# Mutating a minibinder against a Flavobacterium nuclear transport factor 2 family protein

Target, a nuclear transport factor 2 family protein from Flavobacterium: MKFRTLLLSAPAMMLLACEKPIERSELGESEISEIKTEIQEIEDRYAIAVNSKNVDSIMTYYADDAISYDSNAKPLHGKEEIRESMEDLAKGFPKRAGIKYTITEIIPSSDGQQVIEIGHYKISDPKGINYGTGNFFSIFHKRNGKYVCIRDMQTPDDNK

Starting minibinder: MINFNSAEDLRPLYELKKELEKRKESAEEDGSPEGKKIAKGLEYKIKMVEFAIKILEEIIEEQQ

Backbone model:
């Protein structure tokens, strides 16, 4: 029994079941740090996929029922509409440019199954020339042991 | 499938929005061109937090 704290008194019952379900408890610092690392890895893979124009890899970011929002266009519903948009992006993305995503905040649900991410992106070339910056959010659900994006949106900083 | 189930799960987003609004107010009071630029960036970030709240509230309502 790893939880020897246990065992000596009524607190053992409190640790296991008495006060609150563990799934309703606030996540500890360790769990939040692990989630942040996992989301960081997802964003790093997404950036690599975008920068290499690999649409199949880009699409692994999204859930089958994802909705991608744009302030100037109708939302894209599901992987087929999102894929078409990503194929157009890949054709128009400057050959030498790369995008980088920086996480500003993550806000996991109390059970860690849903994560809100807010961040900032920057598009530049190898010489550091800036092609654009903006803010984004993504909402992830954990499905089959992996976080997948169900909702996202981005907004350029220079919206003129 | 577990998700945001109540207004309490949205509390960190409301607190983040309030913090961003305070920072925006401070940047506006600065009055400099740099302060105005910072305030504009915070305005965009606040709008994204508001939109995220709206989406999550809709998801919560659909599950009830």
């Amino acid at each position: 029994m790893k939880f020897r704290t246990l065992l000596l008194s009524a607190p053992a019952m409190m640790l296991l079941a008495c006060e609150k379900p563990i799934e309703r408890s606030e996540l500890g610092e360790s769990e939040i740090s692990e989630i942040k690392t996992e989301i960081q890895e997802i964003e790093d893979r997404y950036a690599i996929a975008v920068n290499s124009k690999n649409v199949d890899s880009i699409m692994t970011y999204y859930a089958d029922d994802a909705i991608s929002y744009d302030s100037n266009a109708k939302p894209l519903h599901g992987k087929e509409e999102i894929r078409e948009s990503m194929e157009d992006l890949a054709k128009g993305f400057p050959k030498r440019a790369g995008i980088k995503y920086t996480i500003t905040e993550i806000i996991p649900s109390s059970d860690g199954q849903q994560v809100i991410e807010i961040g900032h992106y920057k598009i530049s070339d190898p010489k550091g020339i800036n092609y654009g910056t903006g803010n984004f959010f993504s909402i992830f659900h954990k499905r089959n042991g992996k976080y997948v994006c169900i909702r996202d949106m981005q907004t350029p900083d220079d919206n003129k | 499938m577990i998700n945001f189930n109540s207004a309490e799960d949205l509390r960190p987003l409301y607190e983040l929005k309030k913090e961003l609004e305070k920072r925006k107010e401070s940047a506006e009071e600065d009055g400099s061109p740099e302060g105005k630029k910072i305030a504009k960036g915070l305005e965009y970030k606040i709008k994204m937090v508001e939109f995220a709240i709206k989406i999550l509230e809709e998801i919560i309502e659909e599950q009830q």

All structures and binding outcomes here were predicted computationally rather than measured.

## Asp9→Ser + Leu13→Tyr + Phe51→Ile

These mutations loosened the binder's predicted grip, so the starting design remained the reference. In helix 1, Asp9 had lacked a steady partner, while Leu13 lay against target Ile107 and Ile116. In helix 2, Phe51 had covered target Tyr69, Phe137 and Met153. The mutant could not be placed reliably, though disturbing two hydrophobic patches was a plausible cause.

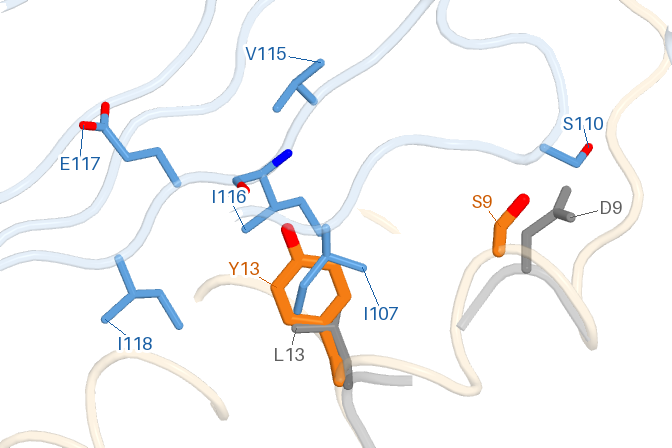
Leu13→Tyr and Asp9→Ser overlaid on the earlier pose near target Ile107, Ser110 and Ile116, with old side chains gray, new ones orange and target residues blue. Dashes in these pictures mark polar contacts in a single prediction; the text counts only contacts that most of the models share.

## Ile2→Ser + Asn3→Leu + Val49→Glu

With these substitutions, the target was predicted to be held more weakly. Ile2 and Asn3, in the binder's N-terminal loop, had only grazed the target around Asp111, and Val49 in helix 2 had brushed target Ile118. No dependable pose emerged; a charge beside that isoleucine may have been unwelcome.

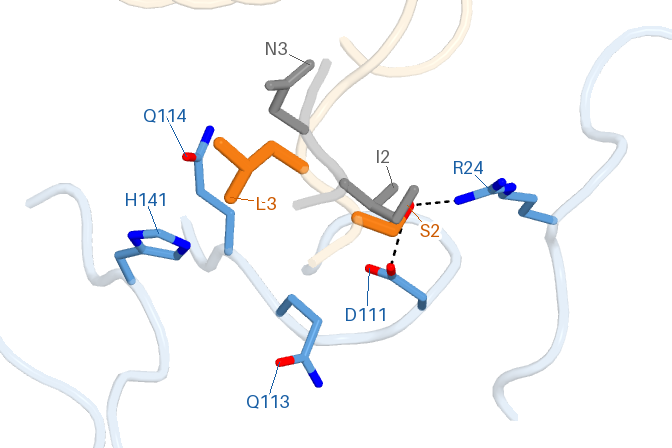
Ile2→Ser and Asn3→Leu near target Asp111, Gln114 and His141.

## Met48→Ile

Relative to the reference, this mutation raised predicted affinity greatly, and the mutant became the new reference. In helix 2, Ile48 kept methionine's contacts with target Asn135, Phe136 and Phe137 and added Met153. The binder's Met1 backbone also gained a hydrogen bond to target His141. A compact, branched side chain probably seated better on these strands than a flexible one.

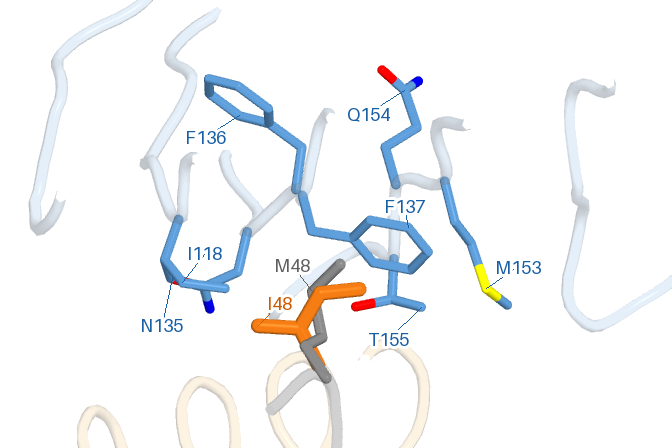
Met48→Ile against target Asn135, Phe136, Phe137 and Met153.

## Leu16→Ala + Tyr44→Trp

This pair loosened the modelled grip considerably. Leu16 in helix 1 had rested on target Glu105, and Tyr44 in helix 2 on target Asp157, hydrogen-bonding to its backbone. Lost packing or added bulk could have been responsible, but the mutant gave no reliable pose to judge from.

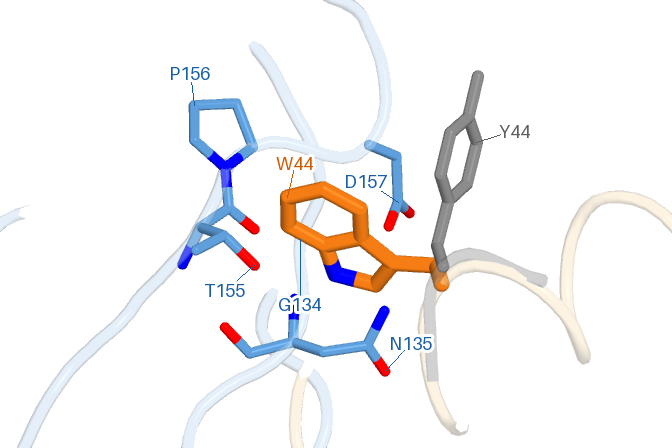
Tyr44→Trp overlaid on the earlier pose near target Asn135 and Asp157.

## Met1→Arg + Glu29→Arg + Tyr44→Trp

With this combination, a weaker hold was predicted. Trp44 kept the bond to target Asp157 and spread onto Asp158 and Asn159. However, binder residue 1 lost its backbone hydrogen bonds to target Gln114 and His141, and binder Lys45 lost one to target Thr104, perhaps outweighing the broader packing. Position 29 in helix 1 had no steady partner either way.

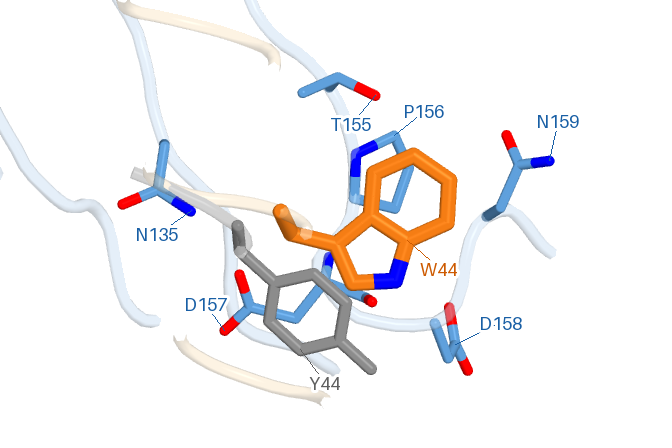
Tyr44→Trp beside target Asp157, Asp158 and Asn159.

## Leu13→Met + Tyr44→Asn

Predicted affinity rose with these mutations, and both were carried forward. Met13 preserved the packing on target Ile107 and Ile116. Asn44 gave up tyrosine's hydrogen bond but lay against both Asp157 and Asp158 of the target. Salt bridges formed from binder Lys40 to target Asp158 and from binder Lys45 to target Glu105, replacing the latter lysine's bond to Thr104. The smaller residue may have let the acidic loop approach.

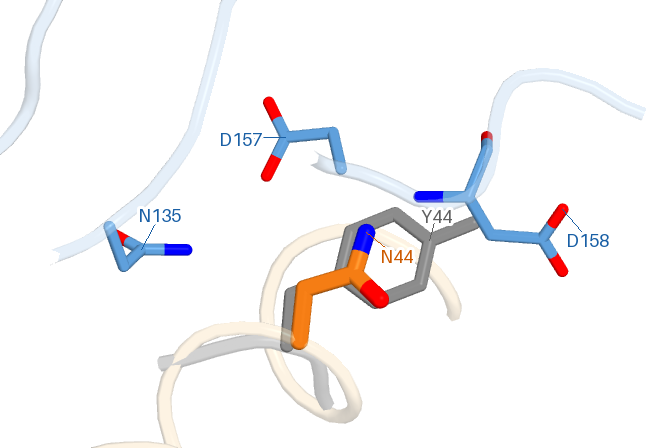
Tyr44→Asn near target Asn135, Asp157 and Asp158.

## Asp9→Asn + Leu16→Tyr + Phe51→Tyr

These changes tightened the predicted grip, giving a new reference. Asn9, now uncharged, settled against target Ser109 and Ile116, while Tyr16 reached beyond target Glu105 to Ile118. Tyr51 retained target Met153 and Thr155 but left Ser71 and Phe137. The binder shifted, its Lys45 trading the salt bridge for hydrogen bonds to target Thr104 and Asn135, so no single mutation could be credited.

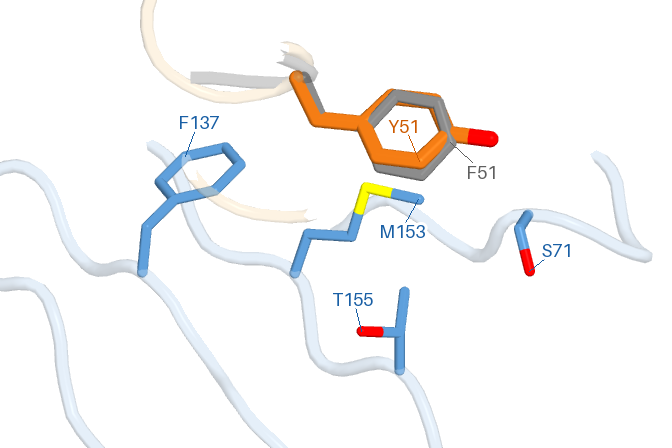
Phe51→Tyr among target Ser71, Phe137, Met153 and Thr155.

## Lys47→Arg

With this mutation, the target was predicted to be held about equally tightly, and the reference stood. Lys47 in helix 2 had only skimmed target Asp158, and arginine found no lasting partner, as might be expected of a conservative swap at the rim.

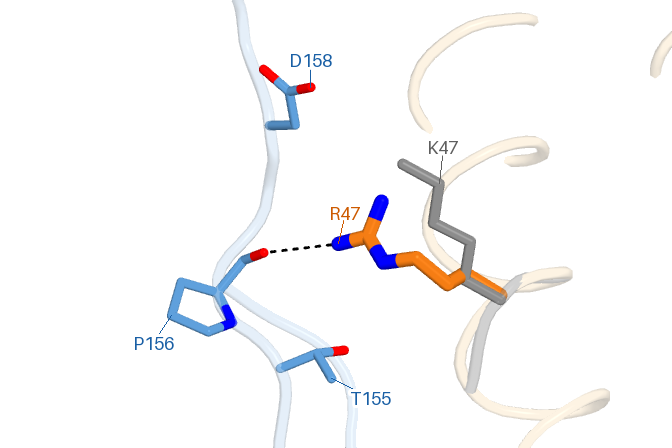
Lys47→Arg near target Thr155, Pro156 and Asp158.

## Asn9→Asp + Met13→Phe + Asn44→Leu

Here predicted affinity fell sharply. Asp9 lost target Ser109 and Ile116, and Leu44, whose side chain cannot hydrogen-bond, lost target Asp158. Phe13 still met target Ile107 and Ile116, but the binder moved, and its Tyr16 left target Ile118. Restored charge, lost polarity and a rigid ring could each have contributed.

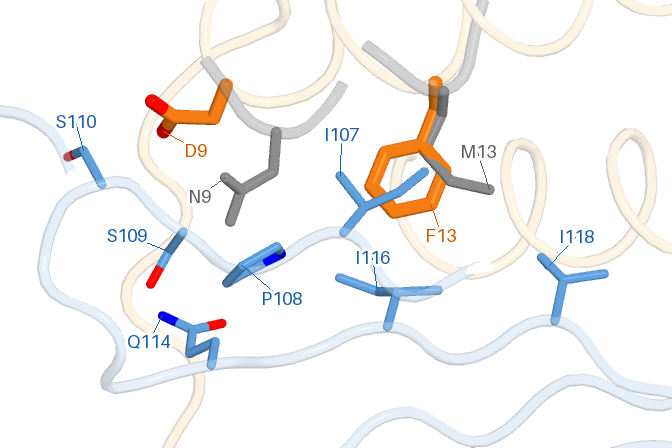
Met13→Phe and Asn9→Asp near target Ile107, Ser109 and Ile116.

## Tyr16→Phe + Ile48→Tyr + Gln63→Arg

This set greatly loosened the modelled grip and left no trustworthy pose. Tyr16 had covered target Glu105 and Ile118, while Gln63, at the end of helix 2, had no steady partner. Ile48 had nestled between target strands carrying Asn135 to Phe137 and Met153 to Thr155, so crowding by tyrosine seemed the likeliest cause.

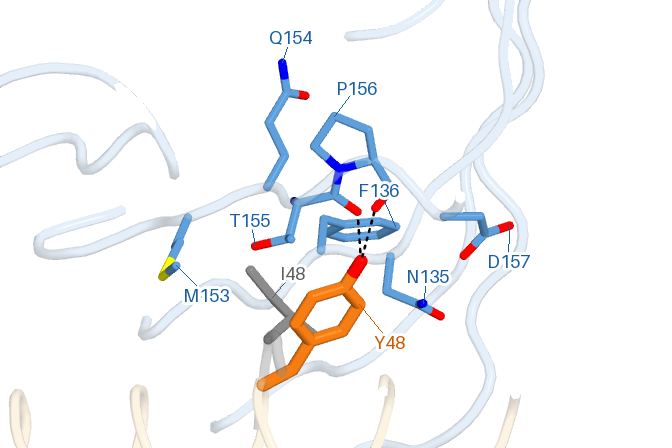
Ile48→Tyr near target Asn135, Phe136, Met153 and Thr155.

## Ile2→Tyr + Ser6→Ala + Ile55→Val

With these mutations, a tighter hold was predicted, and the mutant became the reference. Position 2, previously unengaged, now lay on target Arg143 and hydrogen-bonded to Asn144, while binder Phe4 gained target Gln114, Ile139 and Ile150. Ala6 in helix 1 newly grazed target Gln114, and Val55 in helix 2 kept target Tyr69, Phe137 and Arg151. Better anchoring of the N-terminal loop was a plausible explanation.

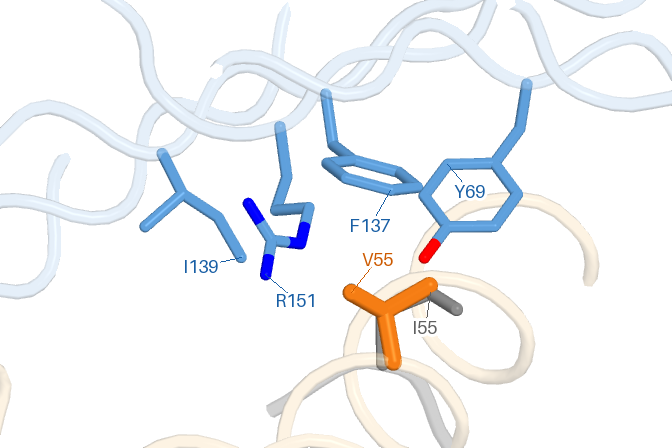
Ile55→Val against target Tyr69, Phe137, Ile139 and Arg151.

## Glu8→Asp + Lys40→Pro + Ala52→Thr

Predicted affinity was lowered by this trio. In helix 1, the shorter Asp8 lost glutamate's hydrogen bonds to target Ser110. Pro40, a poor residue for helix 2, abandoned the salt bridge to target Asp158 and the backbone bonds to Asp158 and Lys160. Thr52 added target Ile116 to alanine's contact with Phe137, and binder Lys47 took up Asp158, apparently without compensating.

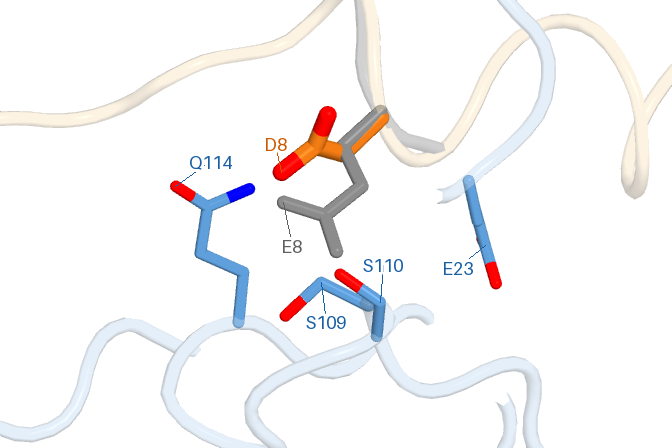
Glu8→Asp near target Ser109, Ser110 and Gln114, with the old binder overlaid on the new pose.

## Tyr2→Trp + Asn5→His + Ile59→Glu

These substitutions loosened the predicted grip. Ile59 in helix 2 had simply rested on target Arg151; glutamate added a salt bridge to it and a hydrogen bond to target Tyr69. But the pose shifted, Trp2 lost target Arg143 and Asn144, and His5 lost the backbone bond to target Gln114. Releasing the binder's loop probably cost more than the new bonds returned.

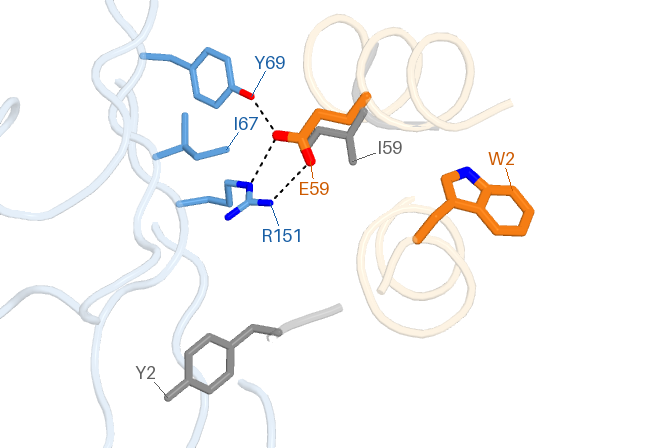
Ile59→Glu and Tyr2→Trp, with target Ile67, Tyr69 and Arg151 drawn and the old binder overlaid on the new pose.

## Ala52→Tyr

With this mutation alone, the target was predicted to be held far more weakly. Ala52 had sat directly against target Phe137, and the mutant found no convincing placement. The gap had admitted threonine but was probably too shallow for a ring.

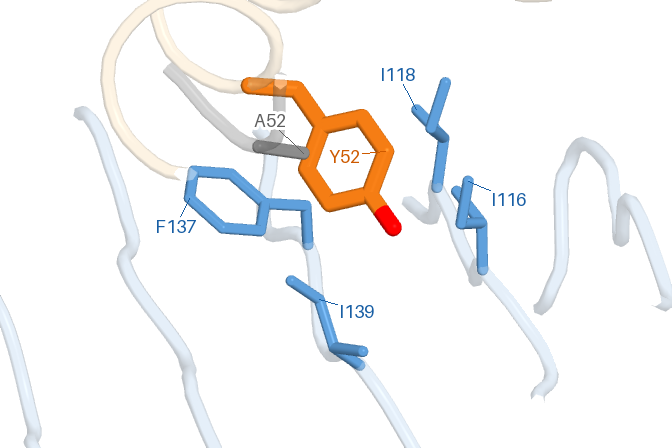
Ala52→Tyr among target Ile116, Ile118, Phe137 and Ile139.

## Met13→Leu + Ile48→Val

Predicted affinity was essentially unchanged, and the reference was retained. Leu13 met the same two target isoleucines as methionine. Val48 lost target Met153 and Gln154 but kept Asn135, Phe136, Phe137 and Thr155, suggesting that a compact, branched shape mattered more than reach.

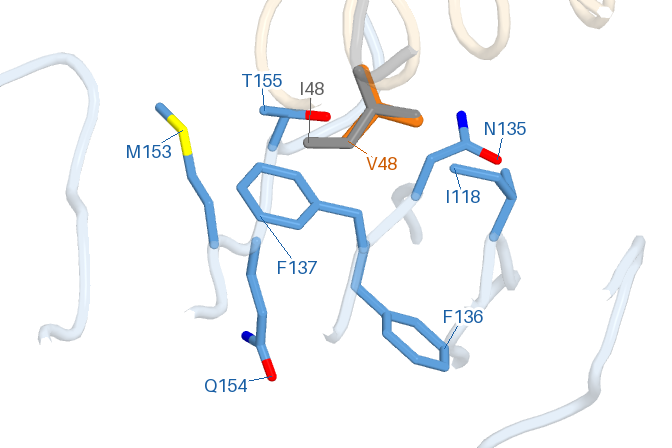
Ile48→Val near target Asn135, Phe137, Met153 and Thr155.

## Tyr2→Leu + Ala6→Lys + Lys45→Arg

These mutations left the modelled grip about as it was and were not kept. Arg45 in helix 2 still lay on target Thr104 and Ile118 but lost lysine's hydrogen bonds to Thr104, Gly119 and Asn135. Lys6 made no steady contact. Leu2 exchanged target Arg143 and Asn144 for His141 and a backbone bond to Gln114, so losses and gains may have cancelled.

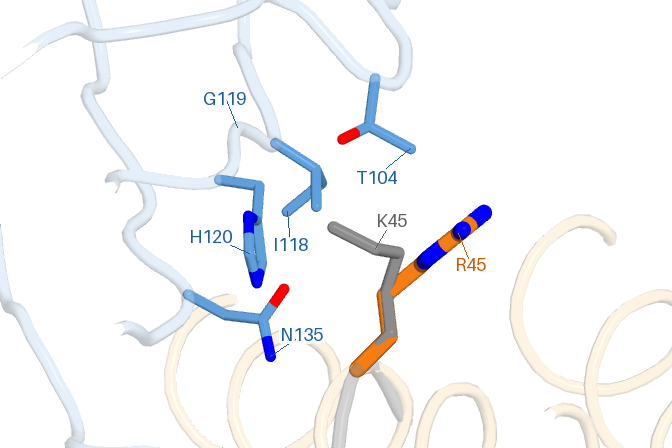
Lys45→Arg near target Thr104, Ile118, Gly119 and Asn135.

## Glu8→Tyr + Lys40→Tyr + Val49→Trp

With these three aromatics, a much weaker hold was predicted. Tyr8 lost the hydrogen bonds to target Ser110, and Tyr40 stayed on the target's loop but could not form the Asp158 salt bridge. Trp49 spread from target Ile118 onto Glu105 and Ile107, possibly crowding binder Tyr16, which left Ile118. New salt bridges, from binder Lys47 and Glu62 to target Asp158 and Arg151 respectively, did not offset this.

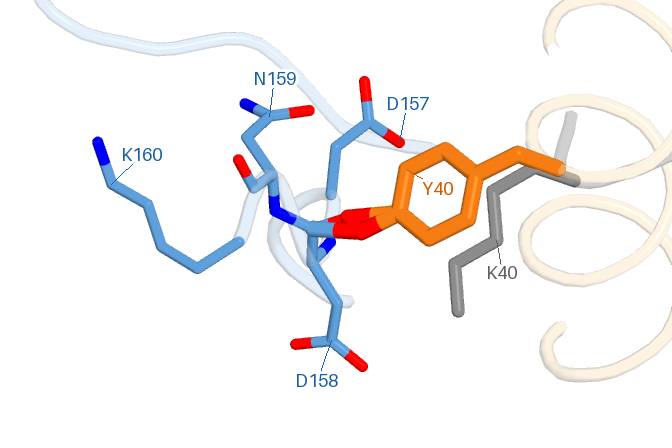
Lys40→Tyr beside target Asp157, Asp158, Asn159 and Lys160.

## What this target wants from a binder

The best design was the reference established by Ile2→Tyr + Ser6→Ala + Ile55→Val, predicted to bind far better than the start: MYNFNAAENLRPMYEYKKELEKRKESAEEDGSPEGKKIAKGLENKIKIVEYAIKVLEEIIEEQQ

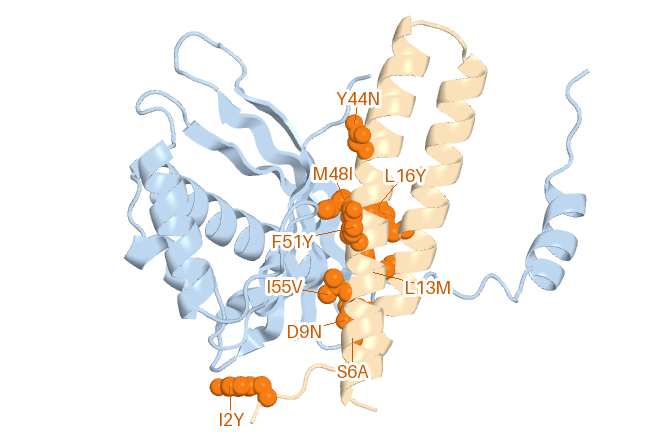
The final complex, with the target pale blue, the binder pale orange and side chains that differ from the start as orange spheres.

The predictions favored compact hydrophobic residues on the target's strands around Phe137: Ile or Val at binder position 48, Ala at 52 and Val or Ile at 55, flanked by Tyr51 and Leu56. The clearest evidence came from the single mutations at 48 and 52. In helix 1, they favored Met or Leu at 13 against target Ile107 and Ile116, with Asn9 and Tyr16 alongside.

At the edges, the preferred designs paired binder Lys40 and Asn44 with the target's acidic Asp157 and Asp158, Lys45 with target Thr104 and Asn135, and Glu8 with target Ser110. Binder Tyr2 and Phe4 anchored the N-terminal loop, although a mutant with Leu2 and Arg45 did about as well.

The predictions argued most directly against a large ring at binder position 52. Mutants with aromatics at 13, 48 or 49, Trp or Leu at 44, or no lysine at 40 also fared worse, but always carried other mutations. Extra contacts did not ensure better predicted binding when established ones were lost.